An arginine is the most distinctive residue of this site: a long, positively charged side chain on a helical surface that is otherwise rich in glutamates. It belongs to the target, the ADP-ribose glycohydrolase OARD1, an enzyme that removes ADP-ribose from proteins. The binder is a nanobody, a single antibody domain that reaches its target mainly through three loops, CDR1, CDR2 and CDR3.

Target sequence: MAGSPNEDSEGSRITYVKGDLFACPQTDSLVHCISEDCRMGAGIAVLFKKKFGGVQELLNQQKKSGEVAVLKRDGRYIYYLITKKRASHKPTYENLRKSLEAMKSHCLKNGVTDLSMPRIGCGLDRLQWENVSAIIEEVFEATDIRITVYTL

Starting binder sequence: QVQLVESVGGLVQPGDSLRLSCAASGPNVPIKAYAWFRQVPGKEREFVSHIYSNGGGIYADSVEGRFTISRDSAKRTVYLQMNTLAPEDTAAYYCAAATRSGGPWYELERYDSWGQGTLVTVSS

Predicted complex (target, then binder):
Amino acid sequence: MAGSPNEDSEGSRITYVKGDLFACPQTDSLVHCISEDCRMGAGIAVLFKKKFGGVQELLNQQKKSGEVAVLKRDGRYIYYLITKKRASHKPTYENLRKSLEAMKSHCLKNGVTDLSMPRIGCGLDRLQWENVSAIIEEVFEATDIRITVYTL
Amino acid sequence: QVQLVESVGGLVQPGDSLRLSCAASGPNVPIKAYAWFRQVPGKEREFVSHIYSNGGGIYADSVEGRFTISRDSAKRTVYLQMNTLAPEDTAAYYCAAATRSGGPWYELERYDSWGQGTLVTVSS
């Protein structure tokens, strides 16, 4: 029984930082959740809309719940996880997981190694961070992608 | 490898509560997640609830707000507290365990150990 002491404790890919998400390294790609209708009318989505624009570009991608819409800005990607059909709906953990898998696939194809995000799916969307963080860990476990979660 | 044994179920009336438990024995490997599934004869086994090692619980829509999953790591035991039971909850309840990371919680293939099932009957 000669396994490495740390092999089964391979670390969480998630680092937590108290601070402003938009002060993250300029090389990090960004993540948040939106609805299929791309309304971005509340919460942190308003800030993403102000900072990156692209609402019509996102609508033209015609992404459904469980998928991801993507903008490229300043040499990095802005990921829009599509977790619900309309802004007034609530996401499901199943659609969140599917969206995260789609984002992982895009990251691997495009050489993304660092993601910065808020506590996605929480707050107004009412998903529990314990579940969301466990899902993120499972989806990204076999990758070298580093994930930073910003909290206020 | 890991063996799971559910508690005895029961016959209850609508509105009653019942608590199921499921104890794991065998190899002392970490259990990353437990789940409960249920099956009505003639239908497929359906997801009820799942709990990660960090305590995060996920529920099927039909039971959310009425059922609570919990785990005791020291006892290697998972529990399902079932409140406000209705005739629609009548089923054989199976506990399941996953010792490896894998696919989504709602897929049967996620779990590498299963209990033999315990019958819960909610009579009218």

Numbering runs sequentially along each chain shown. The structures are modelled, and each effect comes from comparing how a structure prediction model judges the interfaces; nothing here was measured.

The arginine is the target's Arg97. In the starting model, the binder's CDR3 covers it with Pro104 and Trp105, while the backbone of the binder's Gly102 hydrogen-bonds to it. Trp105 also touches the target's Tyr93, Glu94 and Ile135, and the binder's Tyr106 rests against Glu94. The binder's Ser101 hydrogen-bonds to the target's Glu141, and its Arg110 forms a salt bridge with the target's Glu138. CDR2 covers the other helical stretch, around the target's Glu130 to Glu138, using the binder's Tyr52, Asn54, Gly57 and Ile58. The starting design is the first running best.

## Tyrosine 52 to leucine, with glycine 102 to tryptophan

According to the prediction, tyrosine 52 to leucine and glycine 102 to tryptophan together make the binder much worse at holding the target. In the running best, the binder's Tyr52 lies against the target's Ala134, Ile135 and Glu138 and hydrogen-bonds to Glu138, while Gly102 offers its backbone to Arg97. The double mutant has no reliable modelled pose, so its new contacts cannot be read. Leucine lacks tyrosine's ring and hydroxyl, and tryptophan is far bulkier than glycine; either change could be to blame. The starting design remains the running best.

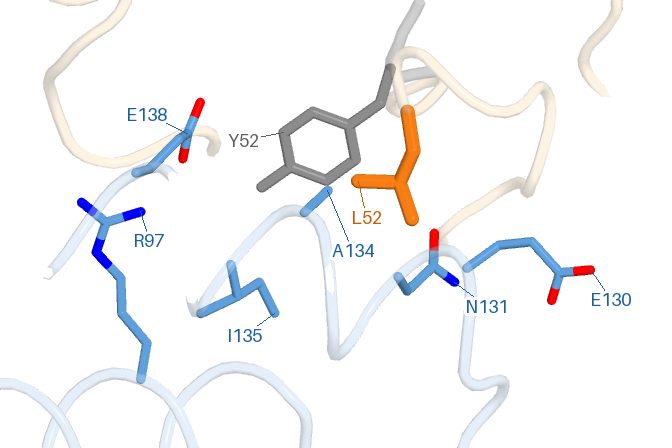
Tyrosine 52 to leucine, laid onto the earlier design's pose, with the old side chain gray, the new one orange and target residues Arg97, Glu130, Asn131, Ala134, Ile135 and Glu138 blue. Each close-up shows one of several predicted models, with close polar atoms joined by dashes; the text follows the consensus of the predictions, so the two can differ.

## Tyrosine 52 to phenylalanine

Taken alone, the tyrosine 52 to phenylalanine mutant may well bind the target more tightly than the running best, by prediction. The binder's Tyr52 touches the target's Ala134, Ile135 and Glu138, with a hydrogen bond to Glu138. Phe52 gives up that bond but keeps all three neighbors and adds Asn131. The likely reason is that an aromatic, less polar ring suits the alanine and isoleucine here, and that the hydroxyl is dispensable. This mutant becomes the running best.

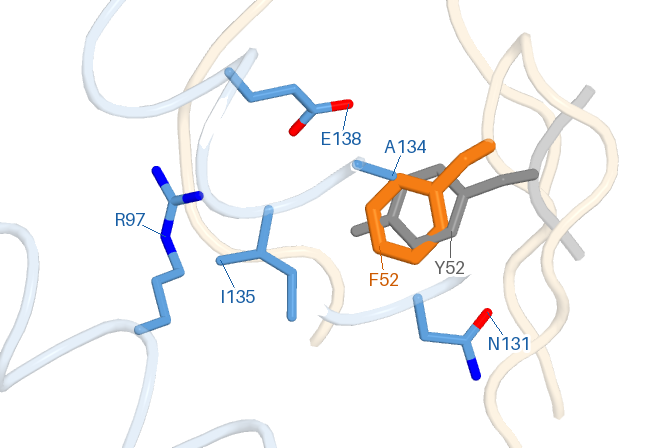
Tyrosine 52 to phenylalanine, shown with target residues Arg97, Asn131, Ala134, Ile135 and Glu138.

## Tyrosine 106 to isoleucine

The tyrosine 106 to isoleucine mutant was built from the running best. Toward the target, it is predicted to be by far the weaker binder. Tyr106, in the binder's CDR3, lies against the target's Glu94. With isoleucine there, the model finds no dependable pose. Isoleucine is smaller and has neither ring nor hydroxyl, so it probably makes a poorer partner for a charged glutamate. The running best is unchanged.

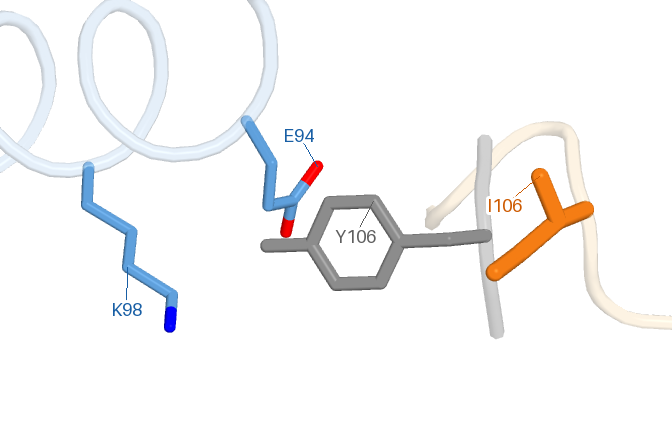
Tyrosine 106 to isoleucine, shown with target residues Glu94 and Lys98.

## Serine 53 to asparagine, with glycine 55 to aspartate

According to the prediction, serine 53 to asparagine and glycine 55 to aspartate together make the binder much worse at holding the target. Both positions are in CDR2. The binder's Ser53 has no lasting contact with the target, and Gly55 only grazes the target's Glu130. The mutant's pose cannot be trusted. Both substitutions add bulk, which may disturb a closely fitted loop, but this pair cannot show which one matters. The running best stays in place.

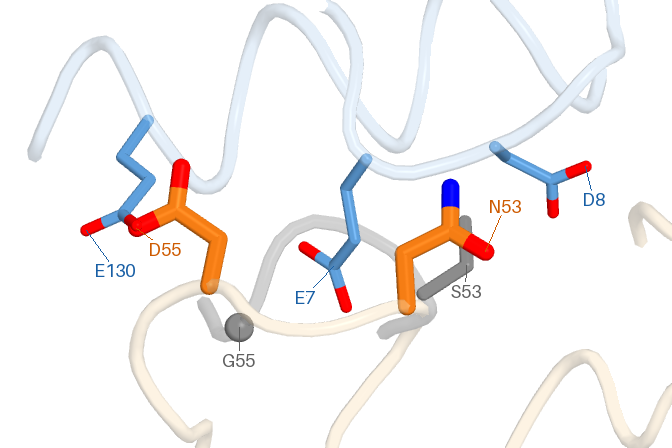
Serine 53 to asparagine and glycine 55 to aspartate, laid onto the earlier design's pose, with target residues Glu7, Asp8 and Glu130.

## Phenylalanine 52 to methionine, with proline 104 to arginine

Taken together, phenylalanine 52 to methionine and proline 104 to arginine may well leave the mutant binding the target much less tightly than the running best, by prediction. The binder's Phe52 covers the target's Asn131, Ala134, Ile135 and Glu138, and Pro104 rests on Arg97. No trustworthy pose replaces these contacts. An arginine at 104 would bring positive charge toward the target's own arginine, a plausible source of repulsion, though the loss of the ring at 52 could matter as much. The running best carries on.

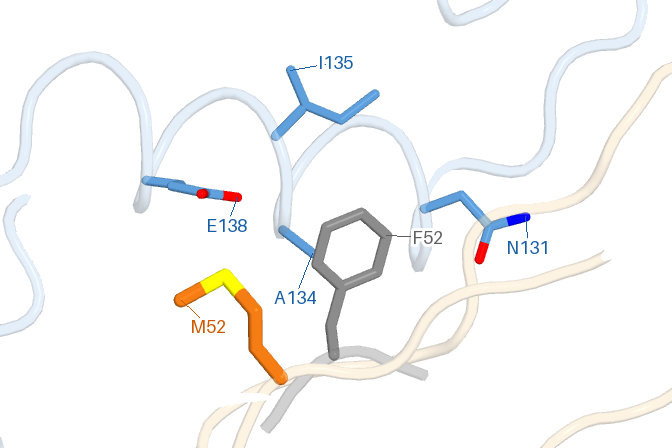
Phenylalanine 52 to methionine, shown with target residues Asn131, Ala134, Ile135 and Glu138.

## Glycine 56 to tyrosine

The glycine 56 to tyrosine mutant was built from the running best. Toward the target, it is predicted to be by far the weaker binder. Gly56, in the binder's CDR2, makes only light contact with the target's Glu130 and Asn131. Replacing it leaves the model without a convincing pose. Glycine has no side chain beyond a hydrogen, so a large tyrosine probably demands room that the close approach does not offer. The running best is retained.

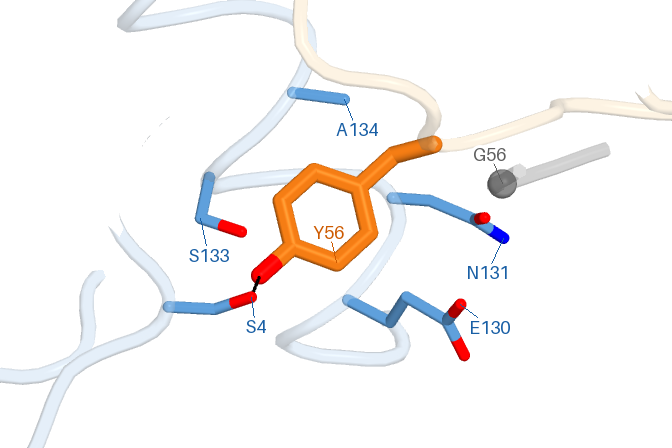
Glycine 56 to tyrosine, shown with target residues Ser4, Glu130, Asn131, Ser133 and Ala134.

## Asparagine 54 to methionine

According to the prediction, asparagine 54 to methionine makes the binder much worse at holding the target. The side chain of the binder's Asn54 hydrogen-bonds to the backbone of the target's Glu130. Met54 lies against the target's Glu137 instead, and the whole pose shifts. The shift brings new contacts: the binder's Lys32 forms a salt bridge with Glu141, the backbone of Gly56 hydrogen-bonds to Glu130, and Tyr106 hydrogen-bonds to Glu94. These evidently do not compensate. Methionine's side chain cannot supply the lost polar contact, which is the likely reason. The running best does not change.

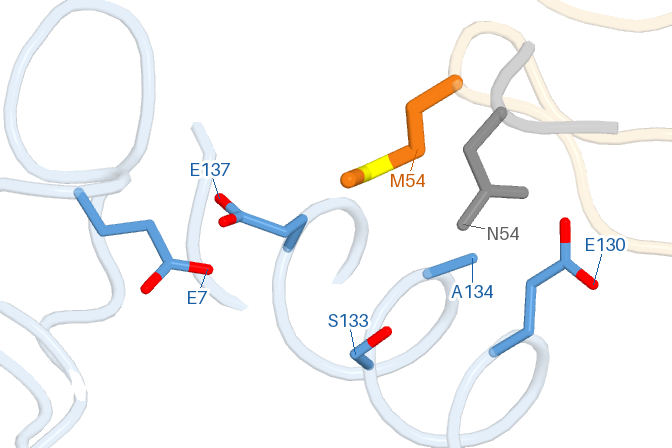
Asparagine 54 to methionine, shown with target residues Glu7, Glu130, Ser133, Ala134 and Glu137.

## Asparagine 54 to serine

Taken alone, the asparagine 54 to serine mutant may well bind the target much less tightly than the running best, by prediction. Serine is polar, like asparagine, but shorter. In the model the side-chain hydrogen bond to the backbone of the target's Glu130 is gone, and Ser54 only skims the target's Asn6, Glu130 and Ala134. The backbone of the binder's Gly56 gains a hydrogen bond to Glu130, apparently without making up the difference. Polarity alone seems insufficient at 54; the side chain probably needs asparagine's reach as well. The running best holds.

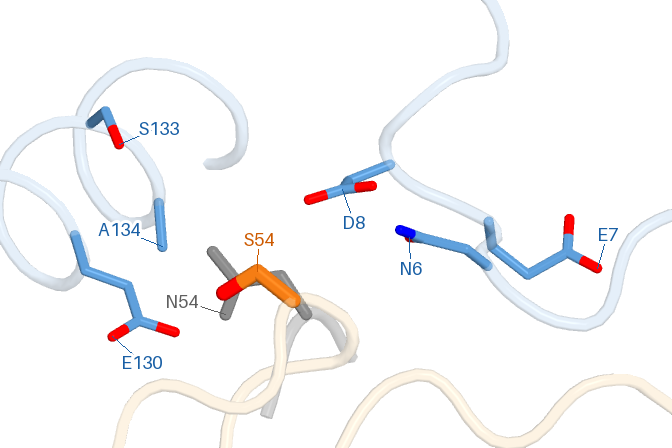
Asparagine 54 to serine, shown with target residues Asn6, Glu7, Asp8, Glu130, Ser133 and Ala134.

## Isoleucine 58 to glutamate

The isoleucine 58 to glutamate mutant was built from the running best. Toward the target, it is predicted to be by far the weaker binder. The binder's Ile58, in CDR2, lies against the target's Tyr93 and Asn131. No firm pose emerges with glutamate in its place. A charged side chain is probably a poor substitute for a greasy one beside the tyrosine ring, and the target's surface is already rich in negative charge. The running best is kept.

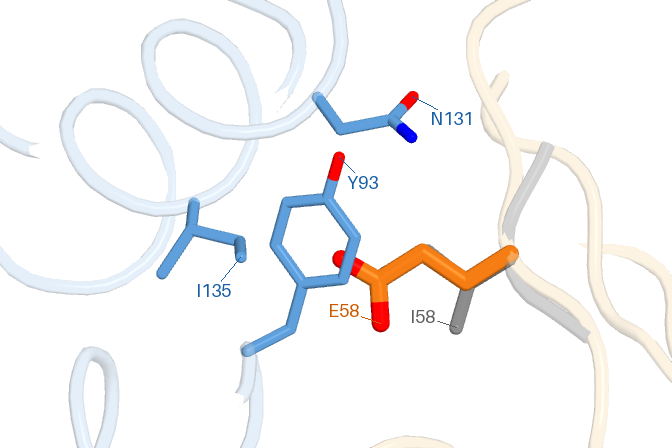
Isoleucine 58 to glutamate, laid onto the earlier design's pose, with target residues Tyr93, Asn131 and Ile135.

## Glycine 55 to aspartate

According to the prediction, glycine 55 to aspartate makes the binder much worse at holding the target. This substitution appeared earlier alongside asparagine 53; here it stands alone, and it is enough by itself for a large predicted loss. The binder's Gly55 comes only lightly near the target's Glu130, and the mutant has no reliable pose. The simplest inference is that a side chain of any size is hard to fit here. The running best is as before.

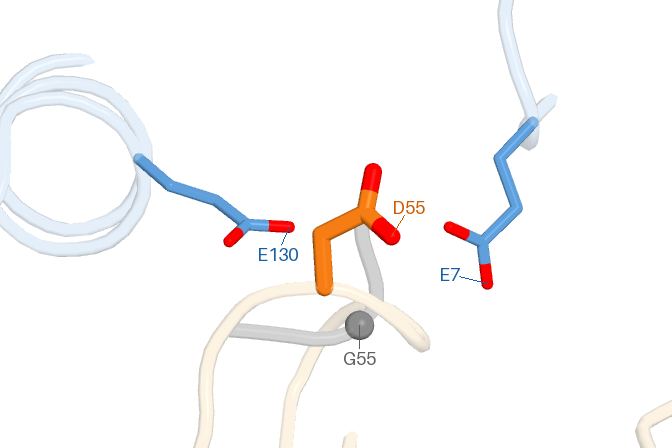
Glycine 55 to aspartate, laid onto the earlier design's pose, with target residues Glu7 and Glu130.

## Glycine 55 to histidine

Taken alone, the glycine 55 to histidine mutant may well bind the target much less tightly than the running best, by prediction. The old contact is the same light touch on the target's Glu130, and again no pose can be relied on. Histidine does not carry aspartate's negative charge, so repulsion from Glu130 cannot account for both results. Lack of room can, and remains the better inference. The running best is untouched.

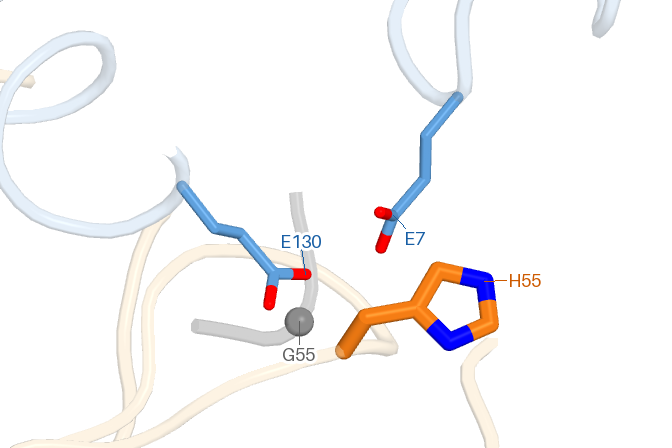
Glycine 55 to histidine, laid onto the earlier design's pose, with target residues Glu7 and Glu130.

## Lysine 32 to tyrosine

The lysine 32 to tyrosine mutant was built from the running best. Toward the target, it is predicted to be the stronger binder. Position 32 is in the binder's CDR1, and neither Lys32 nor Tyr32 keeps a steady contact with the target. The model even loses the salt bridge between the binder's Arg110 and the target's Glu138. The contacts therefore do not explain the gain. This mutant becomes the running best.

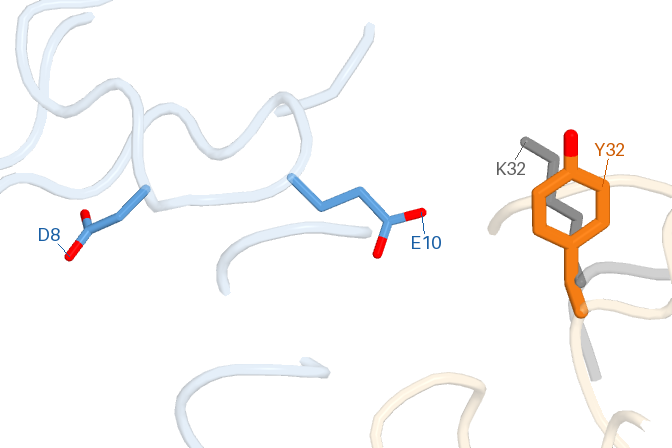
Lysine 32 to tyrosine, shown with target residues Asp8 and Glu10.

## Glycine 102 to tyrosine, with glycine 103 to leucine

According to the prediction, glycine 102 to tyrosine and glycine 103 to leucine together make the binder better at holding the target. In the running best, the binder's Gly102 only grazes the target's Glu138 and Glu141, while the backbone of Gly103 hydrogen-bonds to Arg97. In the mutant, Tyr102 lies against both glutamates and its backbone takes over the bond to Arg97; Leu103 just brushes Arg97 and Glu138. The binder's Arg110 regains its salt bridge with Glu138, though it also sits near the like-charged Arg97, and Ser101 loses its hydrogen bond to Glu141. The added surface of Tyr102 probably helps, but the pair does not separate the two substitutions. This mutant becomes the running best.

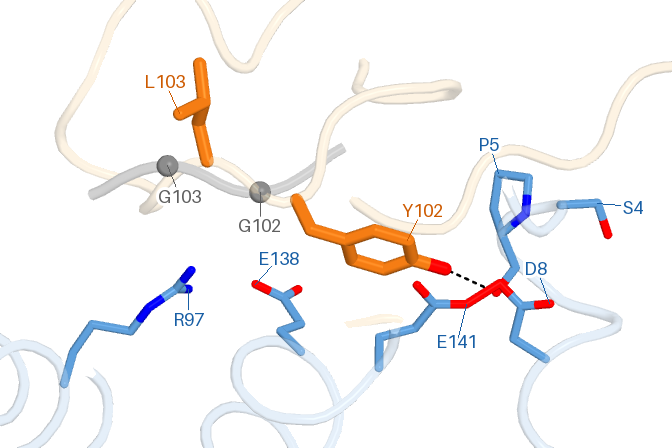
Glycine 102 to tyrosine and glycine 103 to leucine, shown with target residues Ser4, Pro5, Asp8, Arg97, Glu138 and Glu141.

## Phenylalanine 52 to asparagine, with tyrosine 102 to phenylalanine

Taken together, phenylalanine 52 to asparagine and tyrosine 102 to phenylalanine may well leave the mutant binding the target much less tightly than the running best, by prediction. The binder's Phe52 covers the target's Asn131, Ala134, Ile135 and Glu138; Tyr102 touches Glu138 and Glu141 and holds Arg97 through its backbone. The mutant's pose is too uncertain to show what survives. Asparagine is small and polar where a ring had covered alanine and isoleucine, a likely handicap, but the share due to position 102 is unknown. The running best remains.

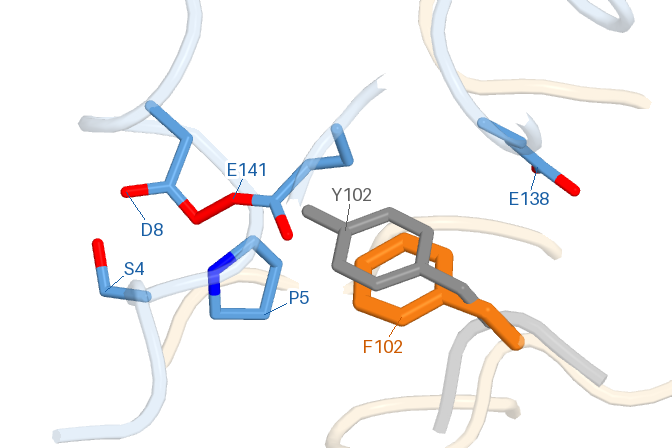
Tyrosine 102 to phenylalanine, laid onto the earlier design's pose, with target residues Ser4, Pro5, Asp8, Glu138 and Glu141.

## Tyrosine 32 to phenylalanine

The tyrosine 32 to phenylalanine mutant was built from the running best. Toward the target, it is predicted to be neither stronger nor weaker. The two side chains differ only by a hydroxyl, and neither has a lasting contact with the target. That hydroxyl seems to be of little consequence. The running best keeps its Tyr32.

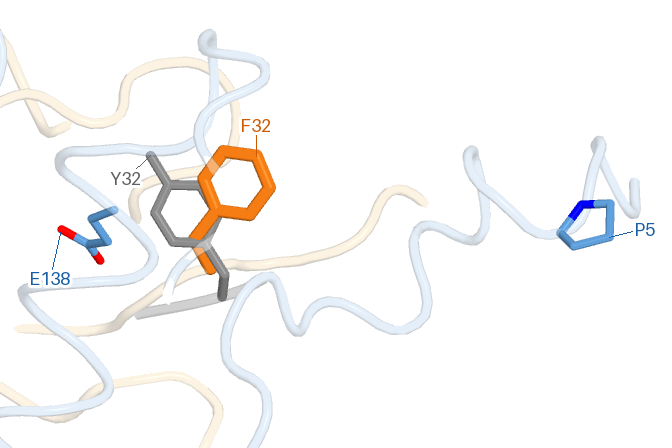
Tyrosine 32 to phenylalanine, shown with target residues Pro5 and Glu138.

## What this target wants from a binder

The overall best is the mutant carrying Tyr32, Phe52, Tyr102 and Leu103, predicted to be far better than the starting design.

Final binder sequence: QVQLVESVGGLVQPGDSLRLSCAASGPNVPIYAYAWFRQVPGKEREFVSHIFSNGGGIYADSVEGRFTISRDSAKRTVYLQMNTLAPEDTAAYYCAAATRSYLPWYELERYDSWGQGTLVTVSS

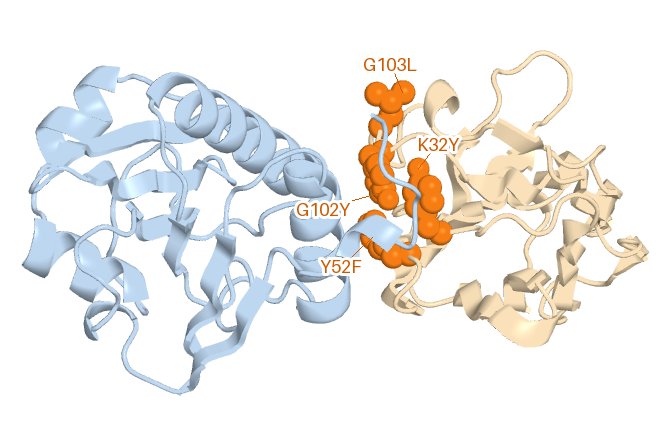
The whole final complex, with the target pale blue, the binder pale orange and the side chains that differ from the start as orange spheres.

The predictions favor a CDR2 that lies close against the target's Glu130 to Glu138 stretch. Position 52 wants an aromatic ring, with phenylalanine preferred to tyrosine; leucine, methionine and asparagine all did poorly there, though only ever alongside a second substitution. Position 54 wants asparagine, whose side chain reaches the backbone of Glu130, and neither methionine nor serine replaces it. Positions 55 and 56 are best left as glycine, since each larger side chain tried alone there brought a large predicted loss. Position 58 favors greasy isoleucine over charged glutamate.

In CDR3, the predictions favor tyrosine over isoleucine at 106, beside the target's Glu94. Tyrosine 102 with leucine 103 improves on two glycines, but only as a pair, so their separate worth is open. Pro104 and Trp105 cover Arg97 in the final model, and Arg110 pairs with Glu138. Trp105 and Arg110 were never varied, and Pro104 only alongside another substitution, so keeping them is a cautious choice; adding positive charge near Arg97 looks risky.

In CDR1, tyrosine at 32 is favored over lysine and phenylalanine does equally well, for reasons the contacts do not reveal.